Designing an antibody Fv against a Lawsonia intracellularis protein

A glutamate in a target loop stood out at this site, met by two asparagines, a tyrosine, a lysine and a serine of the starting antibody. The target was a Lawsonia intracellularis protein listed as NA, possibly a single domain of it. All structures and binding effects described here were computed, and none was measured.

Target sequence: MSSQYFQQIMEDFFKELGIESYKQPELTYVLTAQDFGEIIIAEQPTQWVTLLAQIGEKPFDSSILWYQDILIENSLLDKATPKPSLGLIGKTLIQNAQLPLEYLTLQLLKQWIEFFLKIAVENQKRFIVNWKENV

Starting Fv: VH: QVQLVQSGAEVKKPGASVKVSCKASGYTFTSYYMNWVRQAPGQGLEWMGNIDPYSGTINYNEKFKNRVTMTRDTSTSTVYMELSSLRSEDTAVYYCARKKNNGLAYWGQGTLVTVSS VL: DIVMTQSPDSLAVSLGERATINCKSSQSLYISLINSNSLTWYQQKPGQPPKLLIYWASKRASGVPDRFSGSGSGTDFTLTISSLQAEDVAVYYCQNSRSSNQTFGGGTKVEIK

Predicted structure:
Amino acid sequence: MSSQYFQQIMEDFFKELGIESYKQPELTYVLTAQDFGEIIIAEQPTQWVTLLAQIGEKPFDSSILWYQDILIENSLLDKATPKPSLGLIGKTLIQNAQLPLEYLTLQLLKQWIEFFLKIAVENQKRFIVNWKENV
Amino acid sequence: QVQLVQSGAEVKKPGASVKVSCKASGYTFTSYYMNWVRQAPGQGLEWMGNIDPYSGTINYNEKFKNRVTMTRDTSTSTVYMELSSLRSEDTAVYYCARKKNNGLAYWGQGTLVTVSS
Amino acid sequence: DIVMTQSPDSLAVSLGERATINCKSSQSLYISLINSNSLTWYQQKPGQPPKLLIYWASKRASGVPDRFSGSGSGTDFTLTISSLQAEDVAVYYCQNSRSSNQTFGGGTKVEIK
Repeated sequence: MSSQYFQQIMEDFFKELGIESYKQPELTYVLTAQDFGEIIIAEQPTQWVTLLAQIGEKPFDSSILWYQDILIENSLLDKATPKPSLGLIGKTLIQNAQLPLEYLTLQLLKQWIEFFLKIAVENQKRFIVNWKENV
Repeated sequence: QVQLVQSGAEVKKPGASVKVSCKASGYTFTSYYMNWVRQAPGQGLEWMGNIDPYSGTINYNEKFKNRVTMTRDTSTSTVYMELSSLRSEDTAVYYCARKKNNGLAYWGQGTLVTVSS
Repeated sequence: DIVMTQSPDSLAVSLGERATINCKSSQSLYISLINSNSLTWYQQKPGQPPKLLIYWASKRASGVPDRFSGSGSGTDFTLTISSLQAEDVAVYYCQNSRSSNQTFGGGTKVEIK
């Protein structure tokens, strides 16, 4: 059961955007961005807020190097800014990030989703749309 | 297939109330807001408000805030709009409608409410 | 409240010719987070509910012919019917579709000249 605080922040978020909130039965909110697709926003686990997005399906002719590059990206060793994590469910590349609910304000949520979307679009281009095998 | 089926036409006297129902099928009822839009004969469209069937939260058009009540019954996937203190200018077709991609993509068939003395 | 002003109120166009309908909002409808304008167009024929034509200012709804296009951003929007057909005779409405305070334009009646 989602906390009342999470529900209030999410309803305030959609109201400020001017968009009717769309939610799945377990109070899992969905935001759709036309440049990308759906972002799932949920309190899961309790007291944590998770952002989740499907980046895309593994390219048909990609090799083990595709998996390697995803793991390298998750290492964050070459990055100045922390980024959302990448993962897999079957052949689907997933992006996720989490914050404790107690830190979440409406302003932080807006900034966090904006950054999450930016990274999601970049990952979609790099790993799905424009994937090039390194030899 | 999304369907919105509304209750039948109503004839009311000034000062009375009317309650229009909208039964939804073909989608998860609690996932989407339901909107109410009215249209007086020969006139344009007027948004009355919406309701979130999950929480019961309502956004009202300020014009109707003191006279309109919106409710839902999740067990029957039905929303209700009740307009009180009816006046002759409330004669209109009342529609329920649901959004897809921020546009009202699914409309009920409309319910004519006639207010006459 | 965001006021939606449509022009013209009515329009007579010959078959196969271009019809242009303008819609202006009193405030910007742009939503920067999702890079989208909350502006929607509907077609309504007598005795029928409105039909969704264009959402997010420029995206055609399912089943809407290619001759319908929407454009514009911020406060100024346009619906264009590139080659008017007989079945396009209707009243067209723009809408500020922001969820908490939605408003419609006054409508534009399109007729065949």

Antibody residues carry H: or L: for the heavy or light chain, and target residues have no prefix, as in that glutamate, Glu20. Numbering is sequential along each chain. Each variant was made from and compared with the current lead, initially the starting Fv.

L:Ile34Tyr replaced a CDR-L1 side chain that rested against Ala33 on a target strand. With this substitution included, the binder was predicted to underperform the current lead by a wide margin. The variant had no reliable pose, so its contacts were unknown. A long, rigid ring may not have fitted where the compact isoleucine sat.

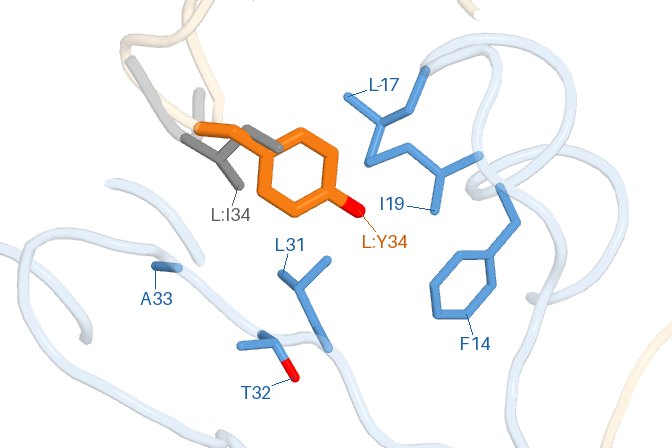
L:Ile34Tyr overlaid on the earlier pose near Leu17, Ile19, Leu31 and Ala33, with the old side chain gray, the new one orange and target residues blue. Dashes in these pictures mark polar contacts in a single prediction; the text counts only contacts that most of the models share.

L:Leu33Trp changed the neighboring residue, which lay against Phe13, Leu17, Ile113 and Glu114. When introduced, it severely impaired predicted binding. Again no dependable pose emerged. Tryptophan is hydrophobic like leucine, but its indole was probably too broad for this helical surface.

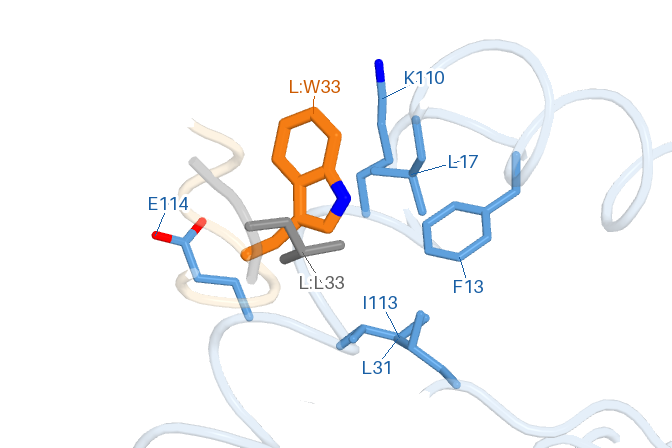
L:Leu33Trp with Phe13, Leu17, Lys110, Ile113 and Glu114.

L:Arg98Pro altered a CDR-L3 residue that touched Gly18. The sequence containing it was predicted to bind far more loosely. Proline still touched Gly18, while L:Ile31 lost Ile19. So small a change in contacts hardly explained the drop, though proline may have strained the backbone beside L:Ser99, which hydrogen-bonded to Gly18.

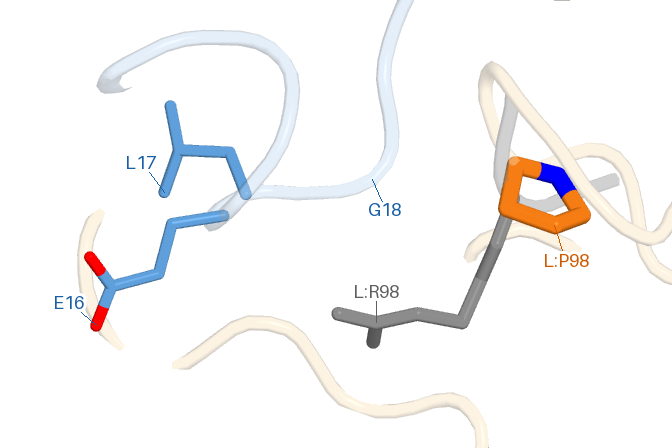
L:Arg98Pro with Glu16, Leu17 and Gly18.

H:Tyr33Trp exchanged a CDR-H1 ring that hydrogen-bonded to Glu11 and leaned on Glu20. After this substitution, the modelled binder held the target more tightly, and it became the current lead. Tryptophan kept the Glu20 contact and traded the Glu11 bond for one to Ser21. The indole plausibly suited this loop by offering a wide face together with a hydrogen-bond donor.

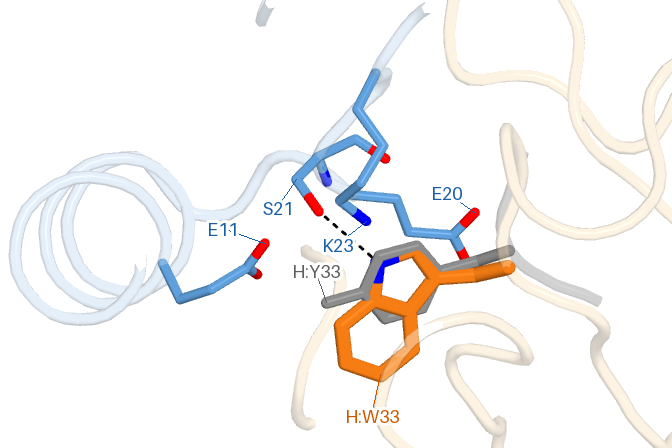
H:Tyr33Trp with Glu11, Glu20, Ser21 and Lys23.

H:Asp52Tyr removed a CDR-H2 carboxylate that formed a salt bridge with Lys23 but also sat near the like-charged Glu11. Its computed effect was to reduce binding sharply. Tyrosine lay against Glu11 and hydrogen-bonded to it, and new bonds linked H:Tyr32 to Tyr22 and H:Tyr54 to Gln7. However, H:Ser31 lost its packing with Tyr22, H:Tyr54 left Leu27, and L:Ser99 lost a bond to the Ile19 backbone. These scattered changes suggested that the bulky ring had shifted the interface.

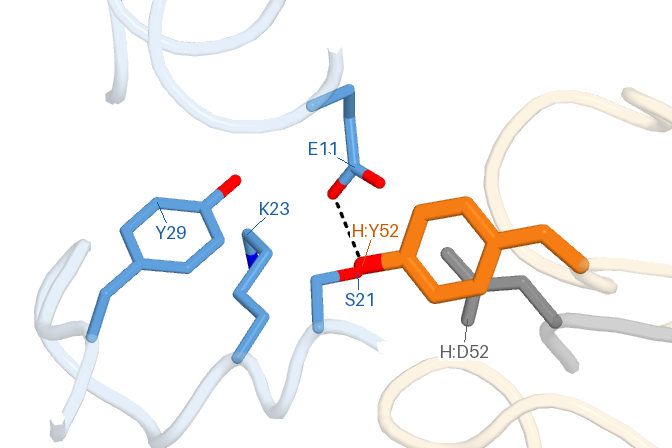
H:Asp52Tyr with Glu11, Ser21, Lys23 and Tyr29.

H:Tyr32Phe took the hydroxyl off a CDR-H1 residue that rested on Tyr22. With it included, the binder was expected to track the current lead closely, and the lead was retained. Phenylalanine made the same contact, implying that the hydroxyl contributed little.

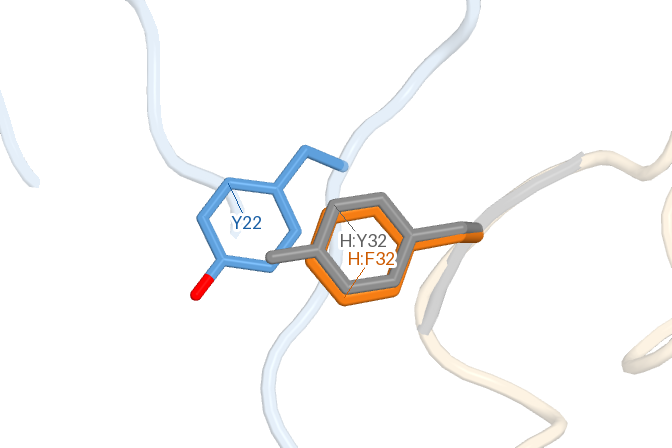
H:Tyr32Phe beside Tyr22.

H:Tyr32Arg replaced that same ring against Tyr22 with a long, charged side chain. When introduced, it improved predicted binding and was carried forward alongside H:Trp33. Arginine also lay against Tyr22. Elsewhere H:Tyr54 reached Gln7, and H:Ser31 lost one of its bonds to the Lys23 backbone. A cation can interact favorably with an aromatic face, which might explain why arginine did better than either ring, although the contacts did not establish this.

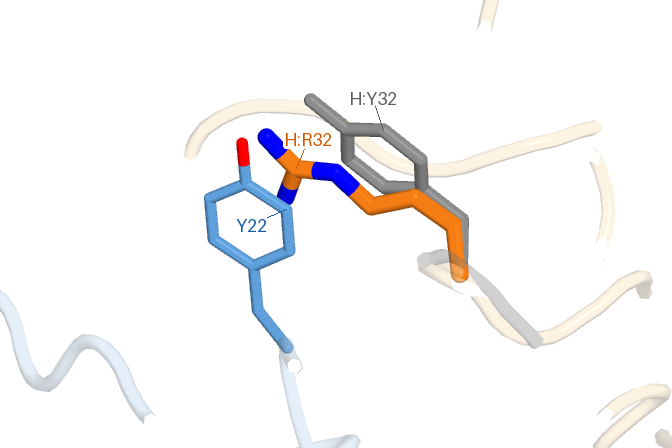
H:Tyr32Arg beside Tyr22.

L:Ser99Leu changed a CDR-L3 residue that touched Ile19 and Glu20 and hydrogen-bonded to the backbones of Gly18 and Ile19. The resulting sequence bound more loosely in the prediction and was set aside. Leucine kept the Gly18 bond and reached Lys15, but lost the Ile19 bond. L:Leu33 and L:Ile34 gained contacts, whereas L:Ile31 and L:Trp56 both lost Ile19 and H:Tyr54 lost Gln7. A small hydroxyl probably matched this exposed backbone better than a larger nonpolar group.

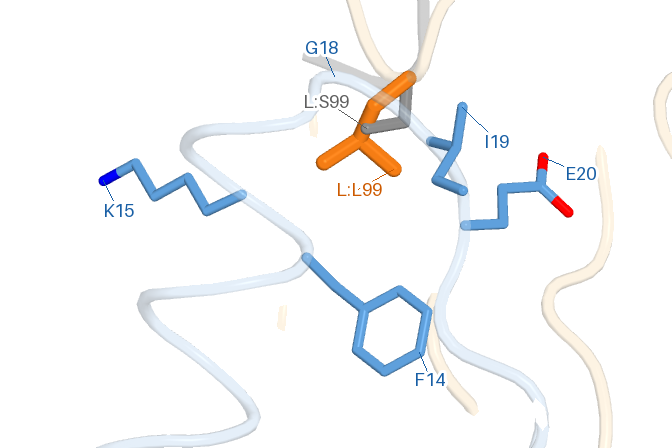
L:Ser99Leu with Lys15, Gly18, Ile19 and Glu20.

L:Ser38Val altered a CDR-L1 residue with no persistent target contact. Afterward, the modelled binder held on about as tightly as the current lead, which stayed in place. Valine only grazed Ile19. L:Ile34 picked up Ile19 while L:Trp56 exchanged it for Thr32, so packing seemed to have been redistributed with little net gain.

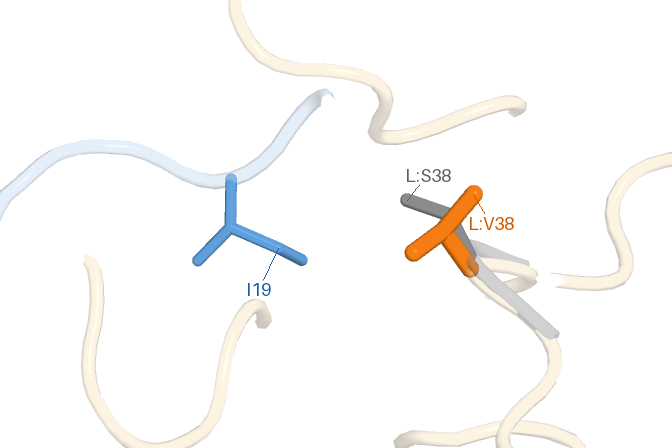
L:Ser38Val beside Ile19.

H:Asp52Tyr was then tried on the lead containing H:Arg32, where the aspartate still paired with Lys23 near Glu11. What it did to predicted binding was to reduce it greatly. This time no trustworthy pose was obtained. The same result in two backgrounds supported the idea that there was too little room for a ring.

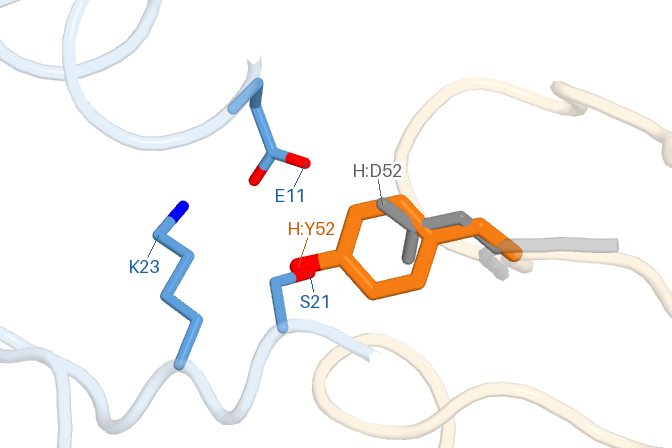
H:Asp52Tyr with Glu11, Ser21 and Lys23.

L:Leu33Glu put a charge in place of the leucine contacting Phe13, Leu17, Ile113 and Glu114. With it included, the binder was predicted to outbind the current lead, and it became the new lead. Glutamate kept Leu17, gave up the other three contacts and formed a salt bridge with Lys110. L:Ser36 and L:Asn37 gained hydrogen bonds to Gln34, while L:Asn35 lost its bond to Asp35, L:Ile34 left Ala33 and H:Tyr54 left Gln7. Unlike tryptophan, the slim glutamate could apparently pack on Leu17 while reaching the lysine, and the rearranged CDR-L1 contacts may also have helped.

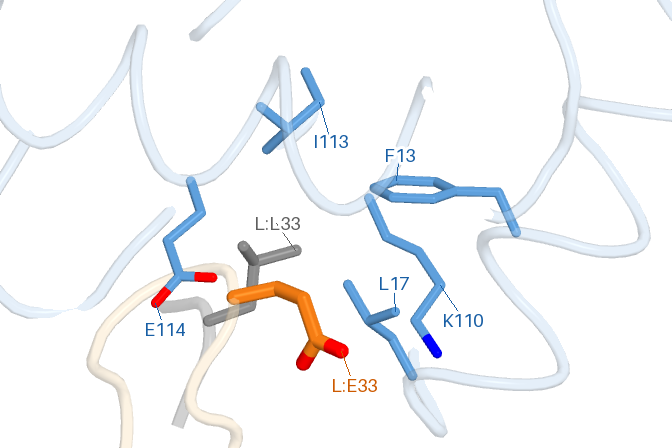
L:Leu33Glu with Phe13, Leu17, Lys110, Ile113 and Glu114.

H:Ser31Gln lengthened a CDR-H1 residue that touched Tyr22 and shared a backbone-to-backbone hydrogen bond with Lys23. When introduced, it had no appreciable effect on computed binding and was not kept. Glutamine preserved both interactions and added packing against Lys23. The position probably acted mainly through its backbone, which either residue could supply.

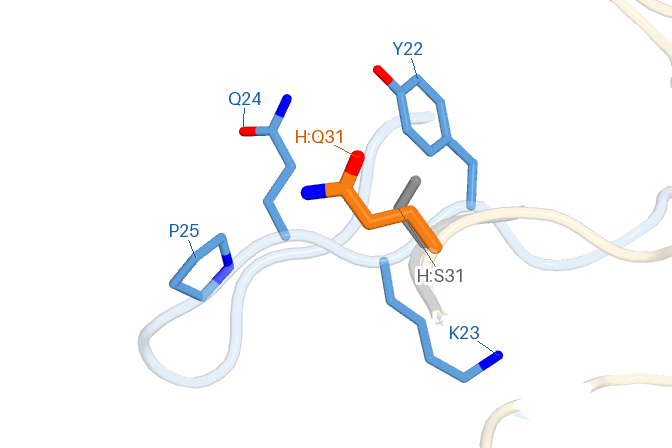
H:Ser31Gln with Tyr22, Lys23, Gln24 and Pro25.

H:Lys99Tyr replaced a CDR-H3 lysine that, in the current lead, lay against Glu20 and formed a salt bridge with it. This sequence was predicted to bind with essentially unchanged tightness, so lysine stayed. Tyrosine kept the packing without the charge pair, while H:Asn101 gained a hydrogen bond to Thr32 and L:Arg98 touched Gly18. Either those gains offset the loss, or the salt bridge had been worth little.

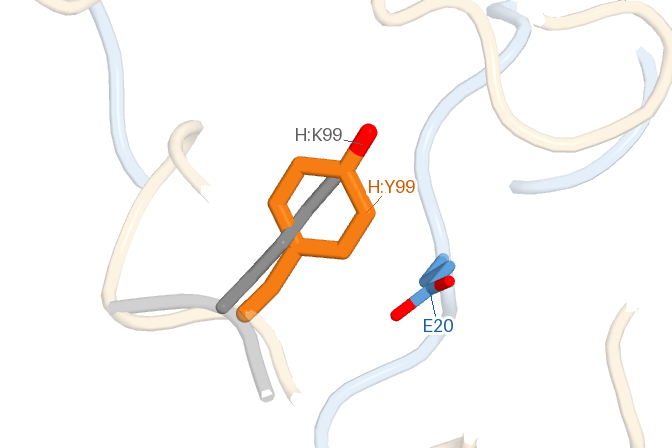
H:Lys99Tyr beside Glu20.

H:Asp52Asn neutralized the aspartate lying between its partner Lys23 and the like-charged Glu11. After it, the modelled binder held the target about as tightly as the current lead, which was retained. Asparagine merely brushed Glu11 and Ser21, and L:Lys59 gained contact with Gln34. Losing an attraction and a repulsion together may have cancelled out. This pointed to size, more than lost charge, as the trouble with tyrosine here.

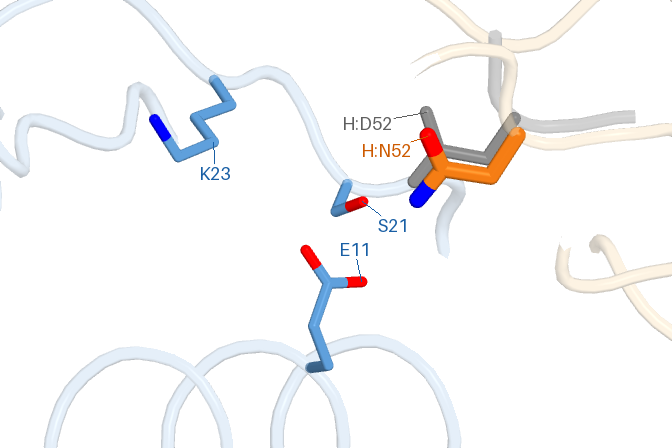
H:Asp52Asn with Glu11, Ser21 and Lys23.

The best design overall combined H:Tyr33Trp, H:Tyr32Arg and L:Leu33Glu. It was predicted to bind far better than the starting Fv, with a confidently modelled interface.

Final Fv: VH: QVQLVQSGAEVKKPGASVKVSCKASGYTFTSRWMNWVRQAPGQGLEWMGNIDPYSGTINYNEKFKNRVTMTRDTSTSTVYMELSSLRSEDTAVYYCARKKNNGLAYWGQGTLVTVSS VL: DIVMTQSPDSLAVSLGERATINCKSSQSLYISEINSNSLTWYQQKPGQPPKLLIYWASKRASGVPDRFSGSGSGTDFTLTISSLQAEDVAVYYCQNSRSSNQTFGGGTKVEIK

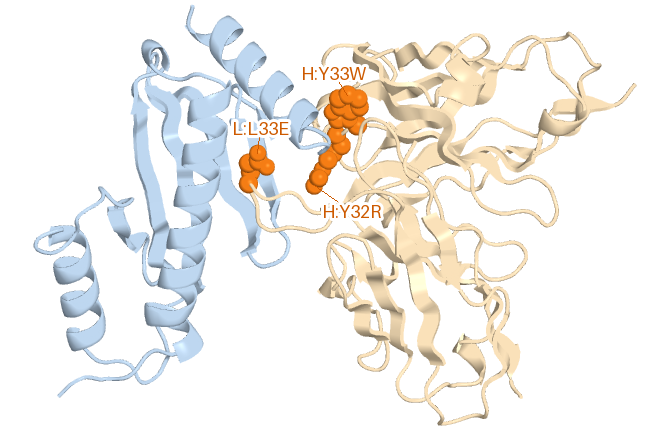
The whole final complex, with the target pale blue, the binder pale orange and side chains that differ from the start as orange spheres.

The predictions favored a binder that gripped the target from Gly18 to Lys23. Glu20 took hydrogen bonds from H:Asn35 and H:Asn50, neither of which was varied, and packed against H:Lys99, where tyrosine served about equally well. Tryptophan was preferred at H:33, covering Glu20 and bonding to Ser21, and arginine at H:32, against Tyr22. The target backbone was met by a small polar serine at L:99 and by the main chain at H:31. H:52 suited a short polar residue, either aspartate or asparagine.

On the light-chain side, the models favored glutamate at L:33 to pair with Lys110. Nonpolar L:Ile31, L:Ile34 and L:Trp56 covered Leu17, Ile19, Leu31 and Leu117, while polar L:Ser36, L:Asn37 and L:Ser58 bonded to Gln34. The predictions argued against tryptophan at L:33, tyrosine at L:34 or H:52, proline at L:98 and leucine at L:99. Extra contact alone, as at H:31 or L:38, brought no clear predicted gain.